Engineer: The target is the archaeal 50S ribosomal protein L14e: MVVERGRVCTKLLGREAGNICAITERVDKNFAMVVGPNVRKRRCNITHLELHDTKLELPDEASDDDFINELTKMIQ

The starting binder is a nanobody: QVQLQESGGGLVQAGGSLRLSCAAAGRTSSIYLMGWFRQAPGKEREFVGTMLWSTGRTYYADSVKGRFIISRDNAKNTVYLQMNSLKPEDTAVYYCAAFVPLSSLTVLKQYWGQGTQVTVSS

The predicted pose of the binder on its target:
């Protein structure tokens, strides 16, 4: 799995553990920014994420809310 | 449907140890993540630690790292929390949680136990 914008993940620790999110940006080799319907926008250590095969296909200019909306559709 | 049963809570003196158990029953074959959370009176629920079921890898809150150890018994679908060097600040109701794929492998339904009280006296 590639650590990249649009990568769907599950948080493995913290208050939001078990919640779906997506990477909006890779910050550096160790950190990525994530957002999700029940995951606040935060810098997150990549090793604290379980990466999934699913990647959201959104335009480069998509907002964080666009990512959240797509993930919400997956939850139903 | 998954049912979770915690056990092992009680009263212990500071510096002591307790071992909590959480047994999962029901449709347990696809548990993705299991772990422990705690809630002290008047405070929000706090993350303690989780285990990714596929690999057994564990993750801990900084406040418990090095003192608490999560382990499992795969045959019994049971997760354990070994709590060492307990402090009064560890006093809380401890909840077991299991995270199970719902309609896709990336969307998890949460199941929670009833909680078990841990009281650490000074």
């Amino acid at each position: 799995m590639v650590v990249e914008r649009g990568r769907v993940c599950t948080k493995l620790l913290g208050r939001e553990a078990g919640n779906i999110c997506a990477i909006t940006e890779r910050v550096d080799k160790n950190f990525a920014m994530v957002v999700g319907p029940n995951v606040r926008k935060r810098r997150c250590n990549i090793t604290h994420l379980e990466l999934h095969d699913t990647k959201l296909e959104l335009p480069d200019e998509a907002s964080d809310d666009d990512f959240i909306n797509e993930l919400t559709k997956m939850i139903q | 449907q998954v049912q979770l049963q915690e056990s092992g809570g009680g009263l212990v003196q500071a510096g002591g140890s307790l071992r909590l158990s959480c047994a999962a029953a029901g449709r347990t074959s696809s548990i993705y993540l299991m772990g422990w959370f705690r809630q002290a009176p008047g405070k929000e629920r706090e993350f303690v630690g989780t285990m990714l079921w596929s690999t057994g890898r564990t993750y801990y809150a900084d406040s418990v790292k090095g003192r608490f150890i999560i382990s499992r018994d795969n045959a019994k679908n049971t997760v354990y929390l070994q709590m060492n060097s307990l402090k009064p600040e560890d006093t809380a109701v401890y909840y077991c949680a299991a995270f199970v794929p719902l309609s896709s492998l990336t969307v998890l339904k949460q199941y929670w136990g009833q909680g078990t009280q841990v009281t650490v006296s000074s």

Where do they meet?

Analyst: The site centers on the target's stretch from Thr10 to Gly18, along with Glu50, His52 and a helix carrying Met74 and Ile75. All three of the nanobody's CDR loops reach the target, as does its framework. Numbering runs sequentially along each chain, without an antibody scheme. Every structure and outcome here comes from computation, not measurement. Each variant is compared with the reference, the best design so far.

Engineer: The binder's Tyr59, in CDR2, rests against the target's Leu12 and Leu13. What happens with leucine in its place?

Analyst: Predicted binding is weaker, and no reliable pose emerges. Leucine is hydrophobic, but it may lack the reach and flat face needed to cover both target leucines.

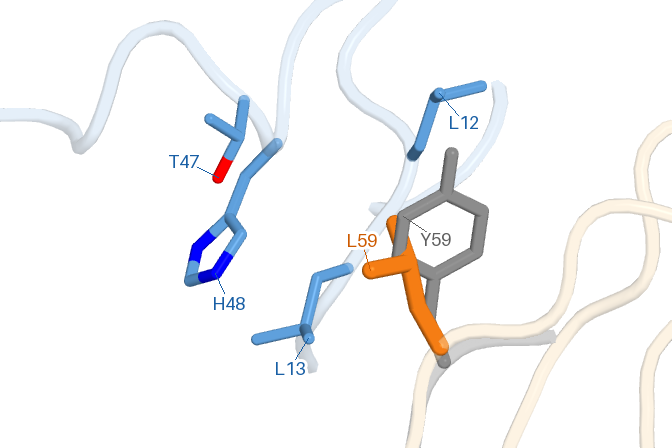
Leucine in place of Tyr59 near target Leu12 and Leu13, with the old side chain gray, the new one orange and target residues blue. Each close-up shows one of several predicted models, with close polar atoms joined by dashes; only those that persist from model to model count as bonds in the text.

Engineer: And leucine in place of Phe99, the CDR3 residue lying against the target's Ala17 and Gly18?

Analyst: A large predicted loss, with the binder's placement uncertain. Alanine and glycine leave the backbone exposed, and a ring probably lies on that surface better than a branched chain.

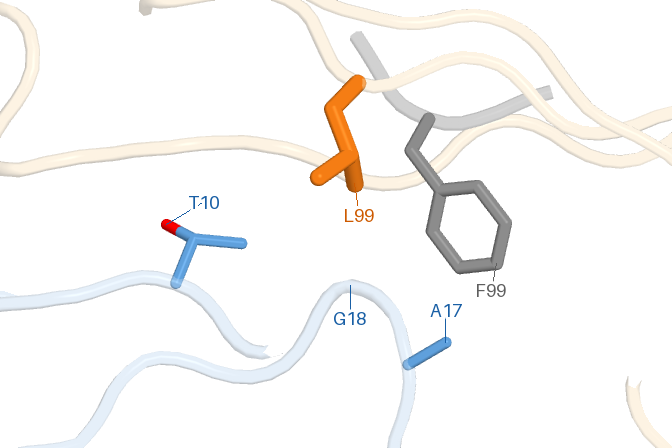
Leucine in place of Phe99 near target Ala17 and Gly18.

Engineer: Ser103 in CDR3 has no consistent contact with the target. What about threonine there?

Analyst: Predicted binding is essentially unchanged. Threonine makes no lasting contact either, so its extra methyl group seems to matter little. The reference stays.

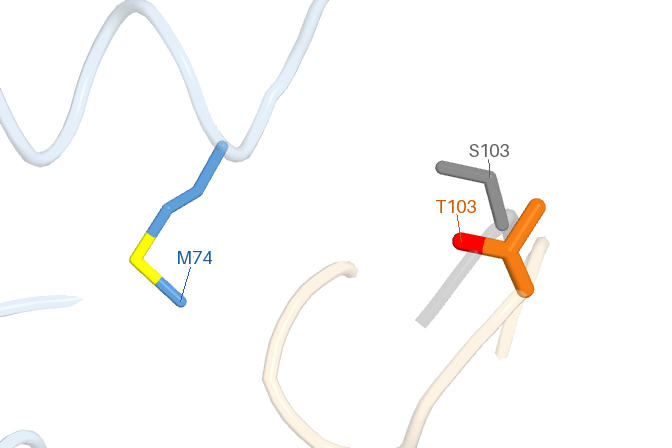
Threonine in place of Ser103, shown with target Met74.

Engineer: Leu33 in CDR1 grazes the target's Lys11, Leu12 and Gly18. How does arginine fare in its place?

Analyst: It is expected to reduce affinity sharply, and the complex cannot be modelled with confidence. A long, charged side chain may find no room there, and the target's lysine could repel it.

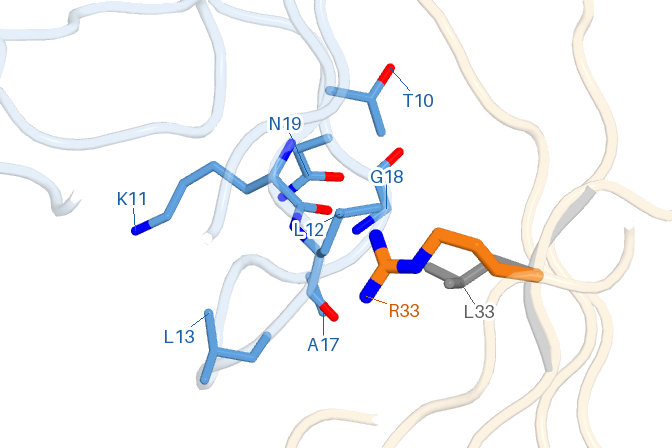
Arginine in place of Leu33, overlaid on the reference pose near target Lys11, Leu12 and Gly18.

Engineer: Take lysine in place of Leu52, which in CDR2 brushes the target's Leu12 and Glu50, together with serine in place of Phe99, over the target's Ala17 and Gly18.

Analyst: Predicted binding is much weaker, with no dependable pose. Losing the ring could be enough, given the leucine result at 99, but the two effects cannot be separated.

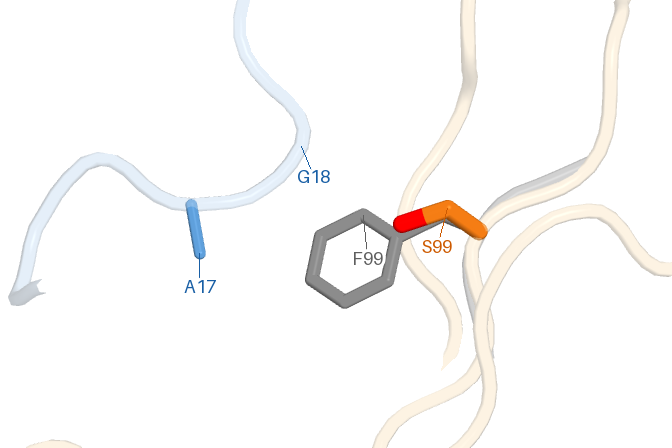
Serine in place of Phe99 near target Ala17 and Gly18.

Engineer: What about glutamine in place of Tyr32, which in CDR1 leans on the target's Thr10 and Glu50?

Analyst: Expected affinity hardly moves, and the reference stays. Glutamine keeps no steady contact, and the binder's Thr106 loses touch with the target's Val8. Those contacts apparently contribute little in this design.

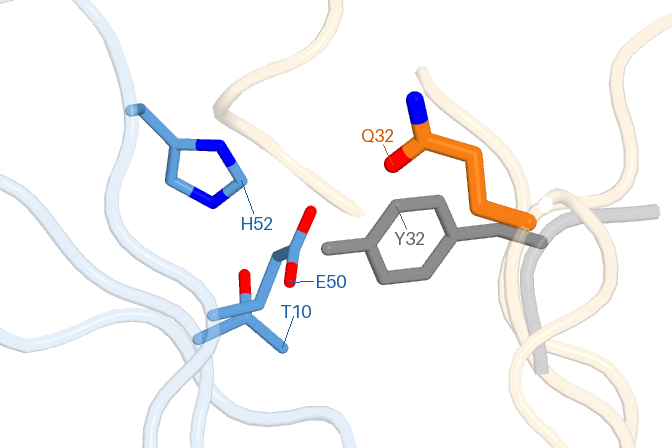
Glutamine in place of Tyr32 near target Thr10 and Glu50.

Engineer: Suppose the only mutation is arginine in place of Leu52, at the edge of the target's Leu12 and Glu50.

Analyst: The predicted loss is large, and the pose is uncertain. Although a glutamate is nearby, a bulky charged group may sit poorly beside the target's Leu12.

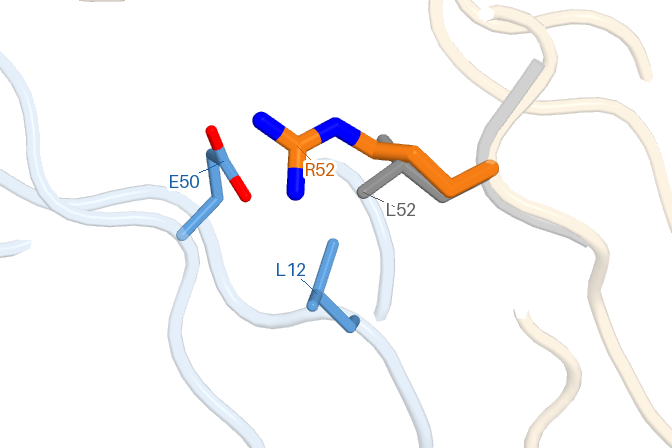
Arginine in place of Leu52, overlaid on the reference pose near target Leu12 and Glu50.

Engineer: Thr106 in CDR3 contacts the target's Val8 and His52. What does leucine in its place do?

Analyst: Predicted binding is stronger, and this variant becomes the reference. Leucine meets the target's Ile20 and His52, and its longer nonpolar chain probably fills that patch better. Elsewhere, the binder's Tyr32 gains a hydrogen bond to the target's Glu50, and its Leu33 settles against the target's Leu12.

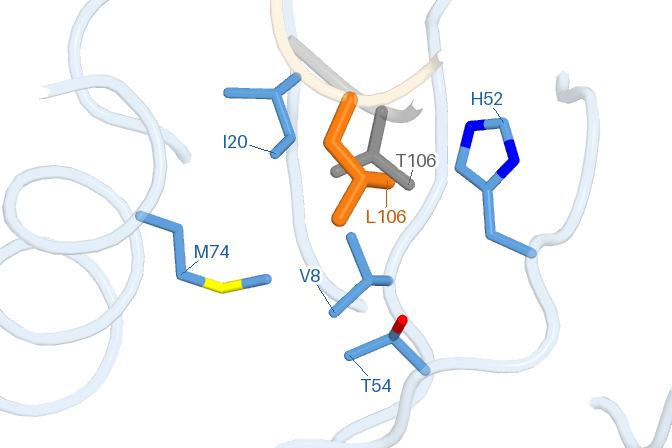
Leucine in place of Thr106 near target Val8, Ile20 and His52.

Engineer: Now tyrosine in place of Phe99, over the target's Ala17 and Gly18, plus asparagine in place of Val107, which in CDR3 touches the target's Ile75?

Analyst: The pair is expected to enhance affinity, and both mutations enter the reference. Tyrosine keeps the packing and adds a hydrogen bond to the backbone of the target's Ala17. Asparagine still touches Ile75, while the binder's Leu33 loses its packing on the target's Leu12. The new bond may help, but neither mutation can be credited alone.

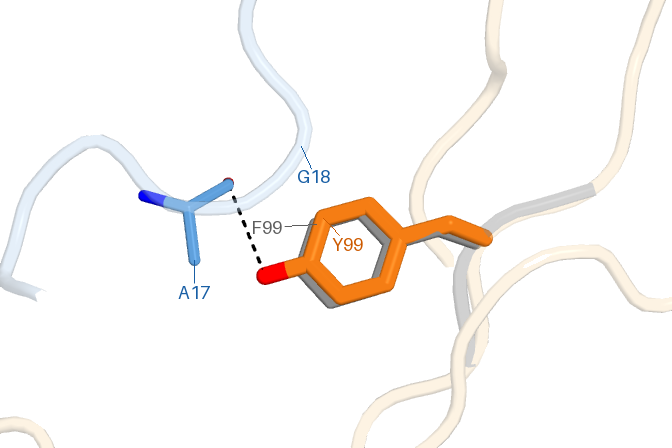
Tyrosine in place of Phe99 near target Ala17 and Gly18.

Engineer: With Asn107 against the target's Ile75, what follows from methionine in its place?

Analyst: A predicted loss. Methionine touches the same isoleucine, so the contacts do not explain the difference.

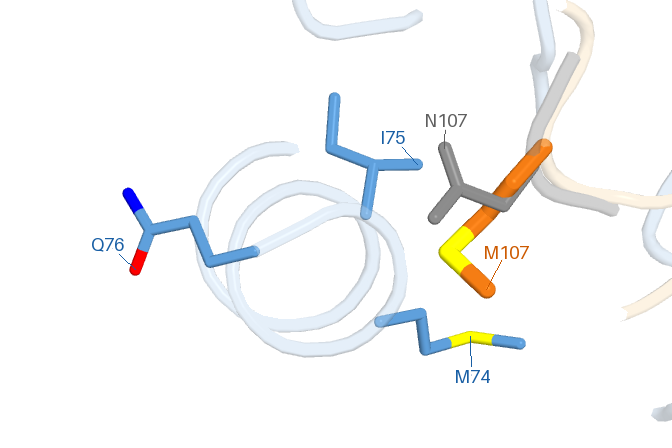
Methionine in place of Asn107 near target Met74, Ile75 and Gln76.

Engineer: Tyr99 covers the target's Ala17 and Gly18 and bonds to the backbone, while Leu106 meets the target's Ile20 and His52. What about aspartate in place of Tyr99 with arginine in place of Leu106?

Analyst: Expected affinity falls steeply, and no convincing pose remains. Both mutations put charge on largely nonpolar surfaces, where shedding water is probably costly. Either could be responsible.

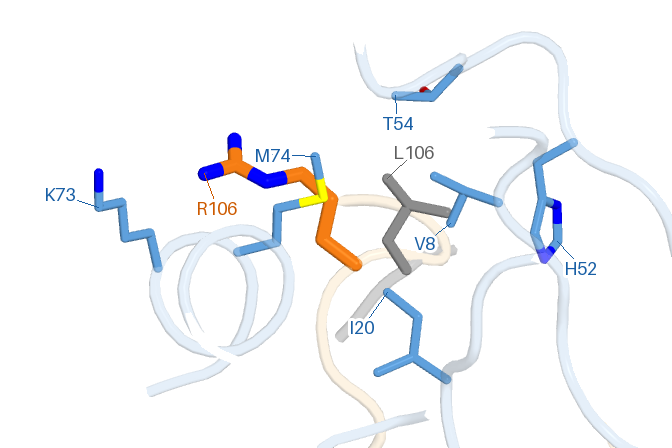
Arginine in place of Leu106, overlaid on the reference pose near target Val8, Ile20 and His52.

Engineer: Consider valine in place of Leu52, now packed against the target's Leu12 and Glu50, and glutamate in place of Tyr59, on the target's Leu12 and Leu13.

Analyst: Predicted binding is far weaker. Valine keeps only Leu12 and glutamate only Leu13, and the binder's Tyr32 lets go of the target's Glu50. New contacts appear: the binder's Leu33 and Leu106 reach the target's Leu12 and Met74 respectively, and its Arg57 bonds to the backbone of the target's Thr47. They apparently cannot make up for thinner coverage of the two leucines.

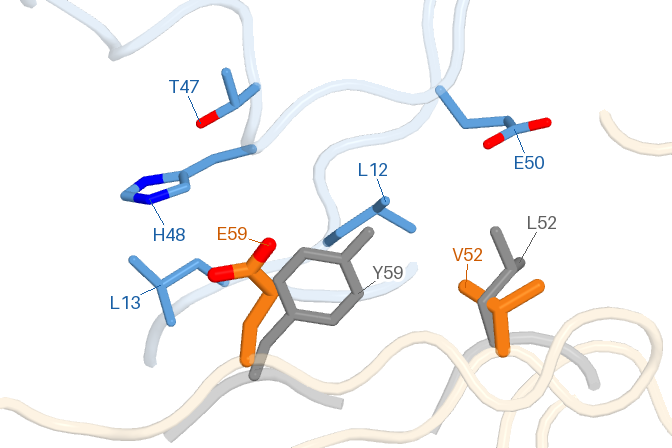
Valine in place of Leu52 and glutamate in place of Tyr59 near target Leu12, Leu13 and Glu50.

Engineer: How about glutamine in place of Tyr99, on the target's Ala17 and Gly18, with tryptophan in place of Asn107, on the target's Ile75?

Analyst: This is expected to reduce affinity greatly, and the binder finds no clear placement. Glutamine can form hydrogen bonds but has no ring, and tryptophan may crowd the helix end. Their shares are unknown.

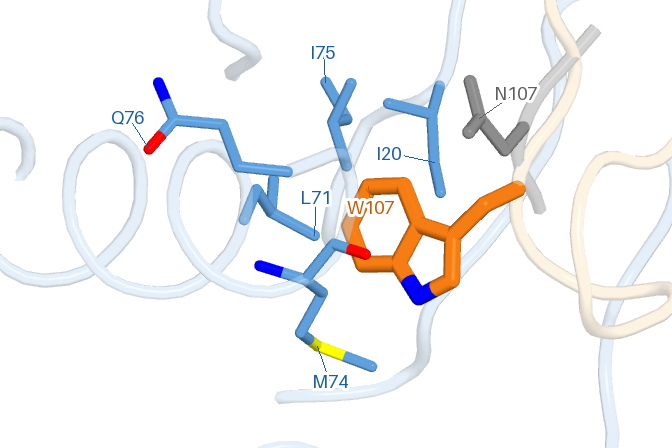
Tryptophan in place of Asn107 near target Met74, Ile75 and Gln76.

Engineer: And histidine in place of Tyr59, against the target's Leu12 and Leu13?

Analyst: A large predicted loss, without a trustworthy pose. A ring alone seems insufficient, as histidine is smaller and more polar. With leucine also predicted weaker, the position appears to want a broad, mostly nonpolar face.

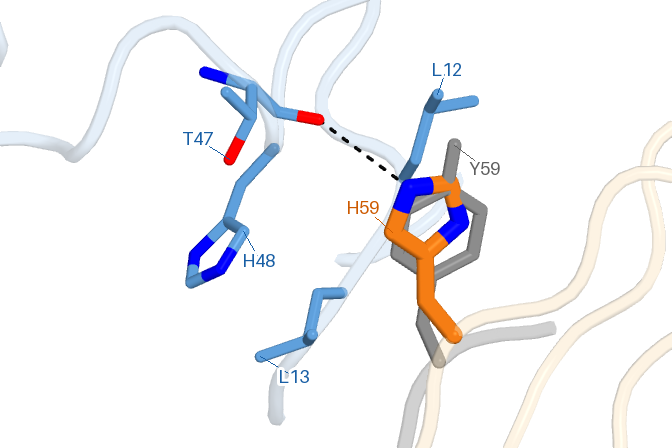
Histidine in place of Tyr59 near target Leu12 and Leu13.

Engineer: Leu108 in CDR3 sits against the target's Gly18. What does histidine do in its place?

Analyst: Predicted binding is much weaker. Histidine forms a hydrogen bond to the backbone of Gly18, and the binder's Asn107 forms one to the backbone of the target's Ile75. These may simply replace bonds to water, while leucine's nonpolar packing is lost.

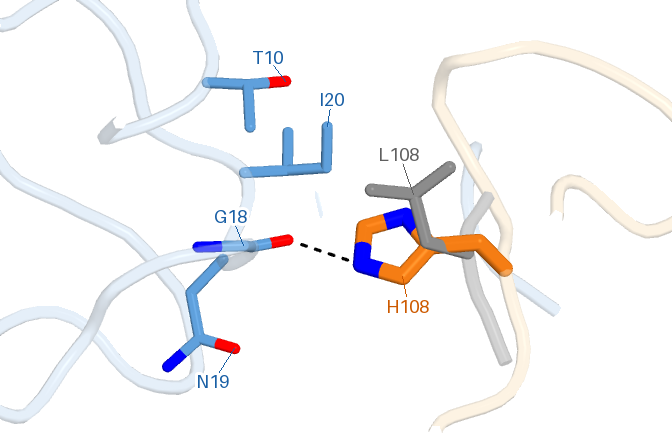
Histidine in place of Leu108 near target Gly18, Asn19 and Ile20.

Engineer: What of arginine in place of Leu52, against the target's Leu12 and Glu50, combined with serine in place of Leu106, against the target's Ile20 and His52?

Analyst: Together they bring a heavy predicted loss. The binder shifts, arginine forms a salt bridge with the target's Glu50, and serine only grazes the target's Met74. The bridge seems a poor exchange for the packing of two leucines.

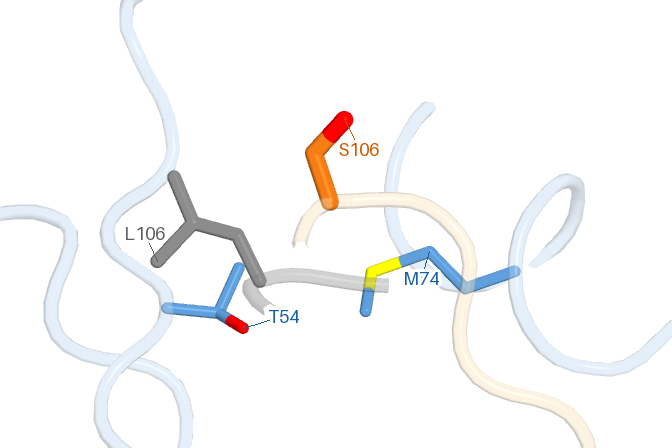
Serine in place of Leu106 near target Thr54 and Met74, with the reference binder overlaid on the new pose.

Engineer: Tyr32 touches the target's Thr10 and bonds to its Glu50, while Leu105 in CDR3 skims the target's Thr10 and His52. What about leucine in place of Tyr32 and valine in place of Leu105?

Analyst: Expected affinity is lower. Valine packs against the target's His52, but the new leucine holds no steady contact, and the binder's Leu52 loses the target's Glu50. Tyr32's hydrogen bond, absent from the design that tolerated glutamine, may now matter, though valine could also contribute.

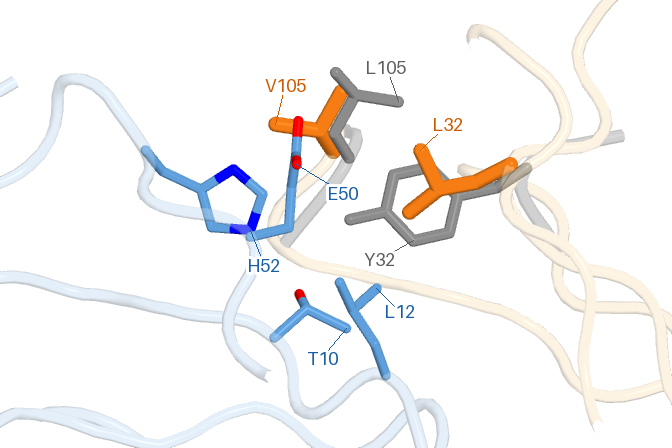
Leucine in place of Tyr32 and valine in place of Leu105 near target Thr10, Glu50 and His52.

Engineer: And tryptophan in place of Tyr99, which covers the target's Ala17 and Gly18 and bonds to the backbone there?

Analyst: A predicted gain, making this the reference. Tryptophan keeps both the packing and the hydrogen bond to Ala17. Its broader ring system plausibly covers the exposed backbone more fully.

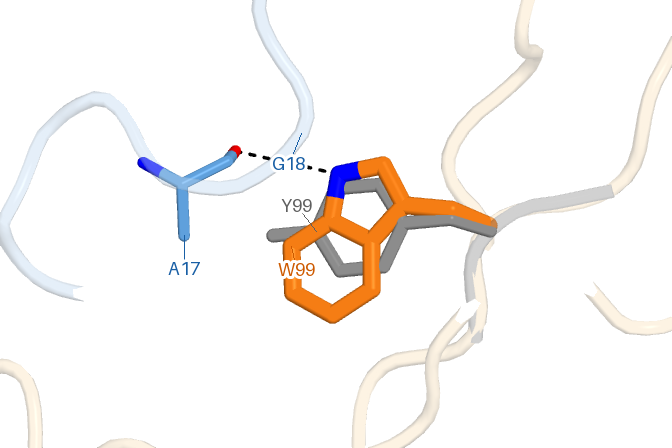
Tryptophan in place of Tyr99 near target Ala17 and Gly18.

Engineer: Which design is best overall?

Analyst: The one with tryptophan in place of Phe99, leucine in place of Thr106 and asparagine in place of Val107. Its predicted binding is far stronger than the starting design's, and its interface is modelled with confidence. Its sequence is: QVQLQESGGGLVQAGGSLRLSCAAAGRTSSIYLMGWFRQAPGKEREFVGTMLWSTGRTYYADSVKGRFIISRDNAKNTVYLQMNSLKPEDTAVYYCAAWVPLSSLLNLKQYWGQGTQVTVSS

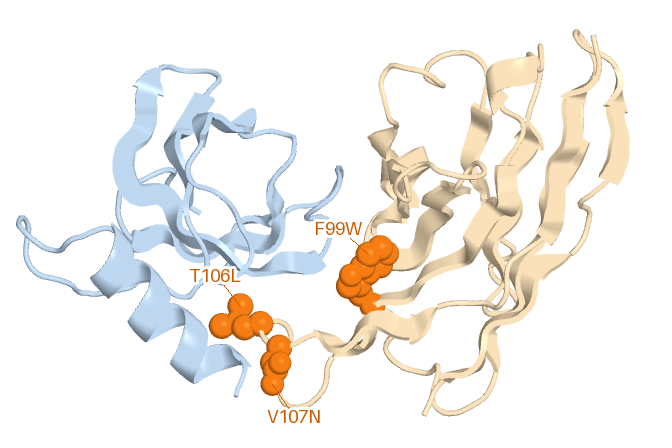
The final complex, with the target pale blue, the binder pale orange and side chains that differ from the start as orange spheres.

Engineer: So what does this target want from a binder?

Analyst: The predictions favor a large aromatic residue at binder position 99, ideally tryptophan, covering the target's Ala17 and Gly18 and bonding to the backbone. They favor leucine at 106, which ends up against the target's His52 and Thr54, and leucine at 108 over the target's Gly18. Around the target's Leu12 and Leu13, they favor keeping Tyr59 and Leu52. Asparagine is preferred to methionine at 107, and Tyr32 looks worth keeping once it bonds to the target's Glu50.

The binder's Glu44 also forms a salt bridge with the target's Arg15, its Phe47 rests on the target's Leu13 and Gly14, and its Thr50 bonds to the backbone of the target's Leu12, though no variant probes these three.

The predictions argue against arginine at 33 or 52, against losing the ring at 99 or shrinking the one at 59, and against giving up nonpolar packing for a new hydrogen bond or salt bridge.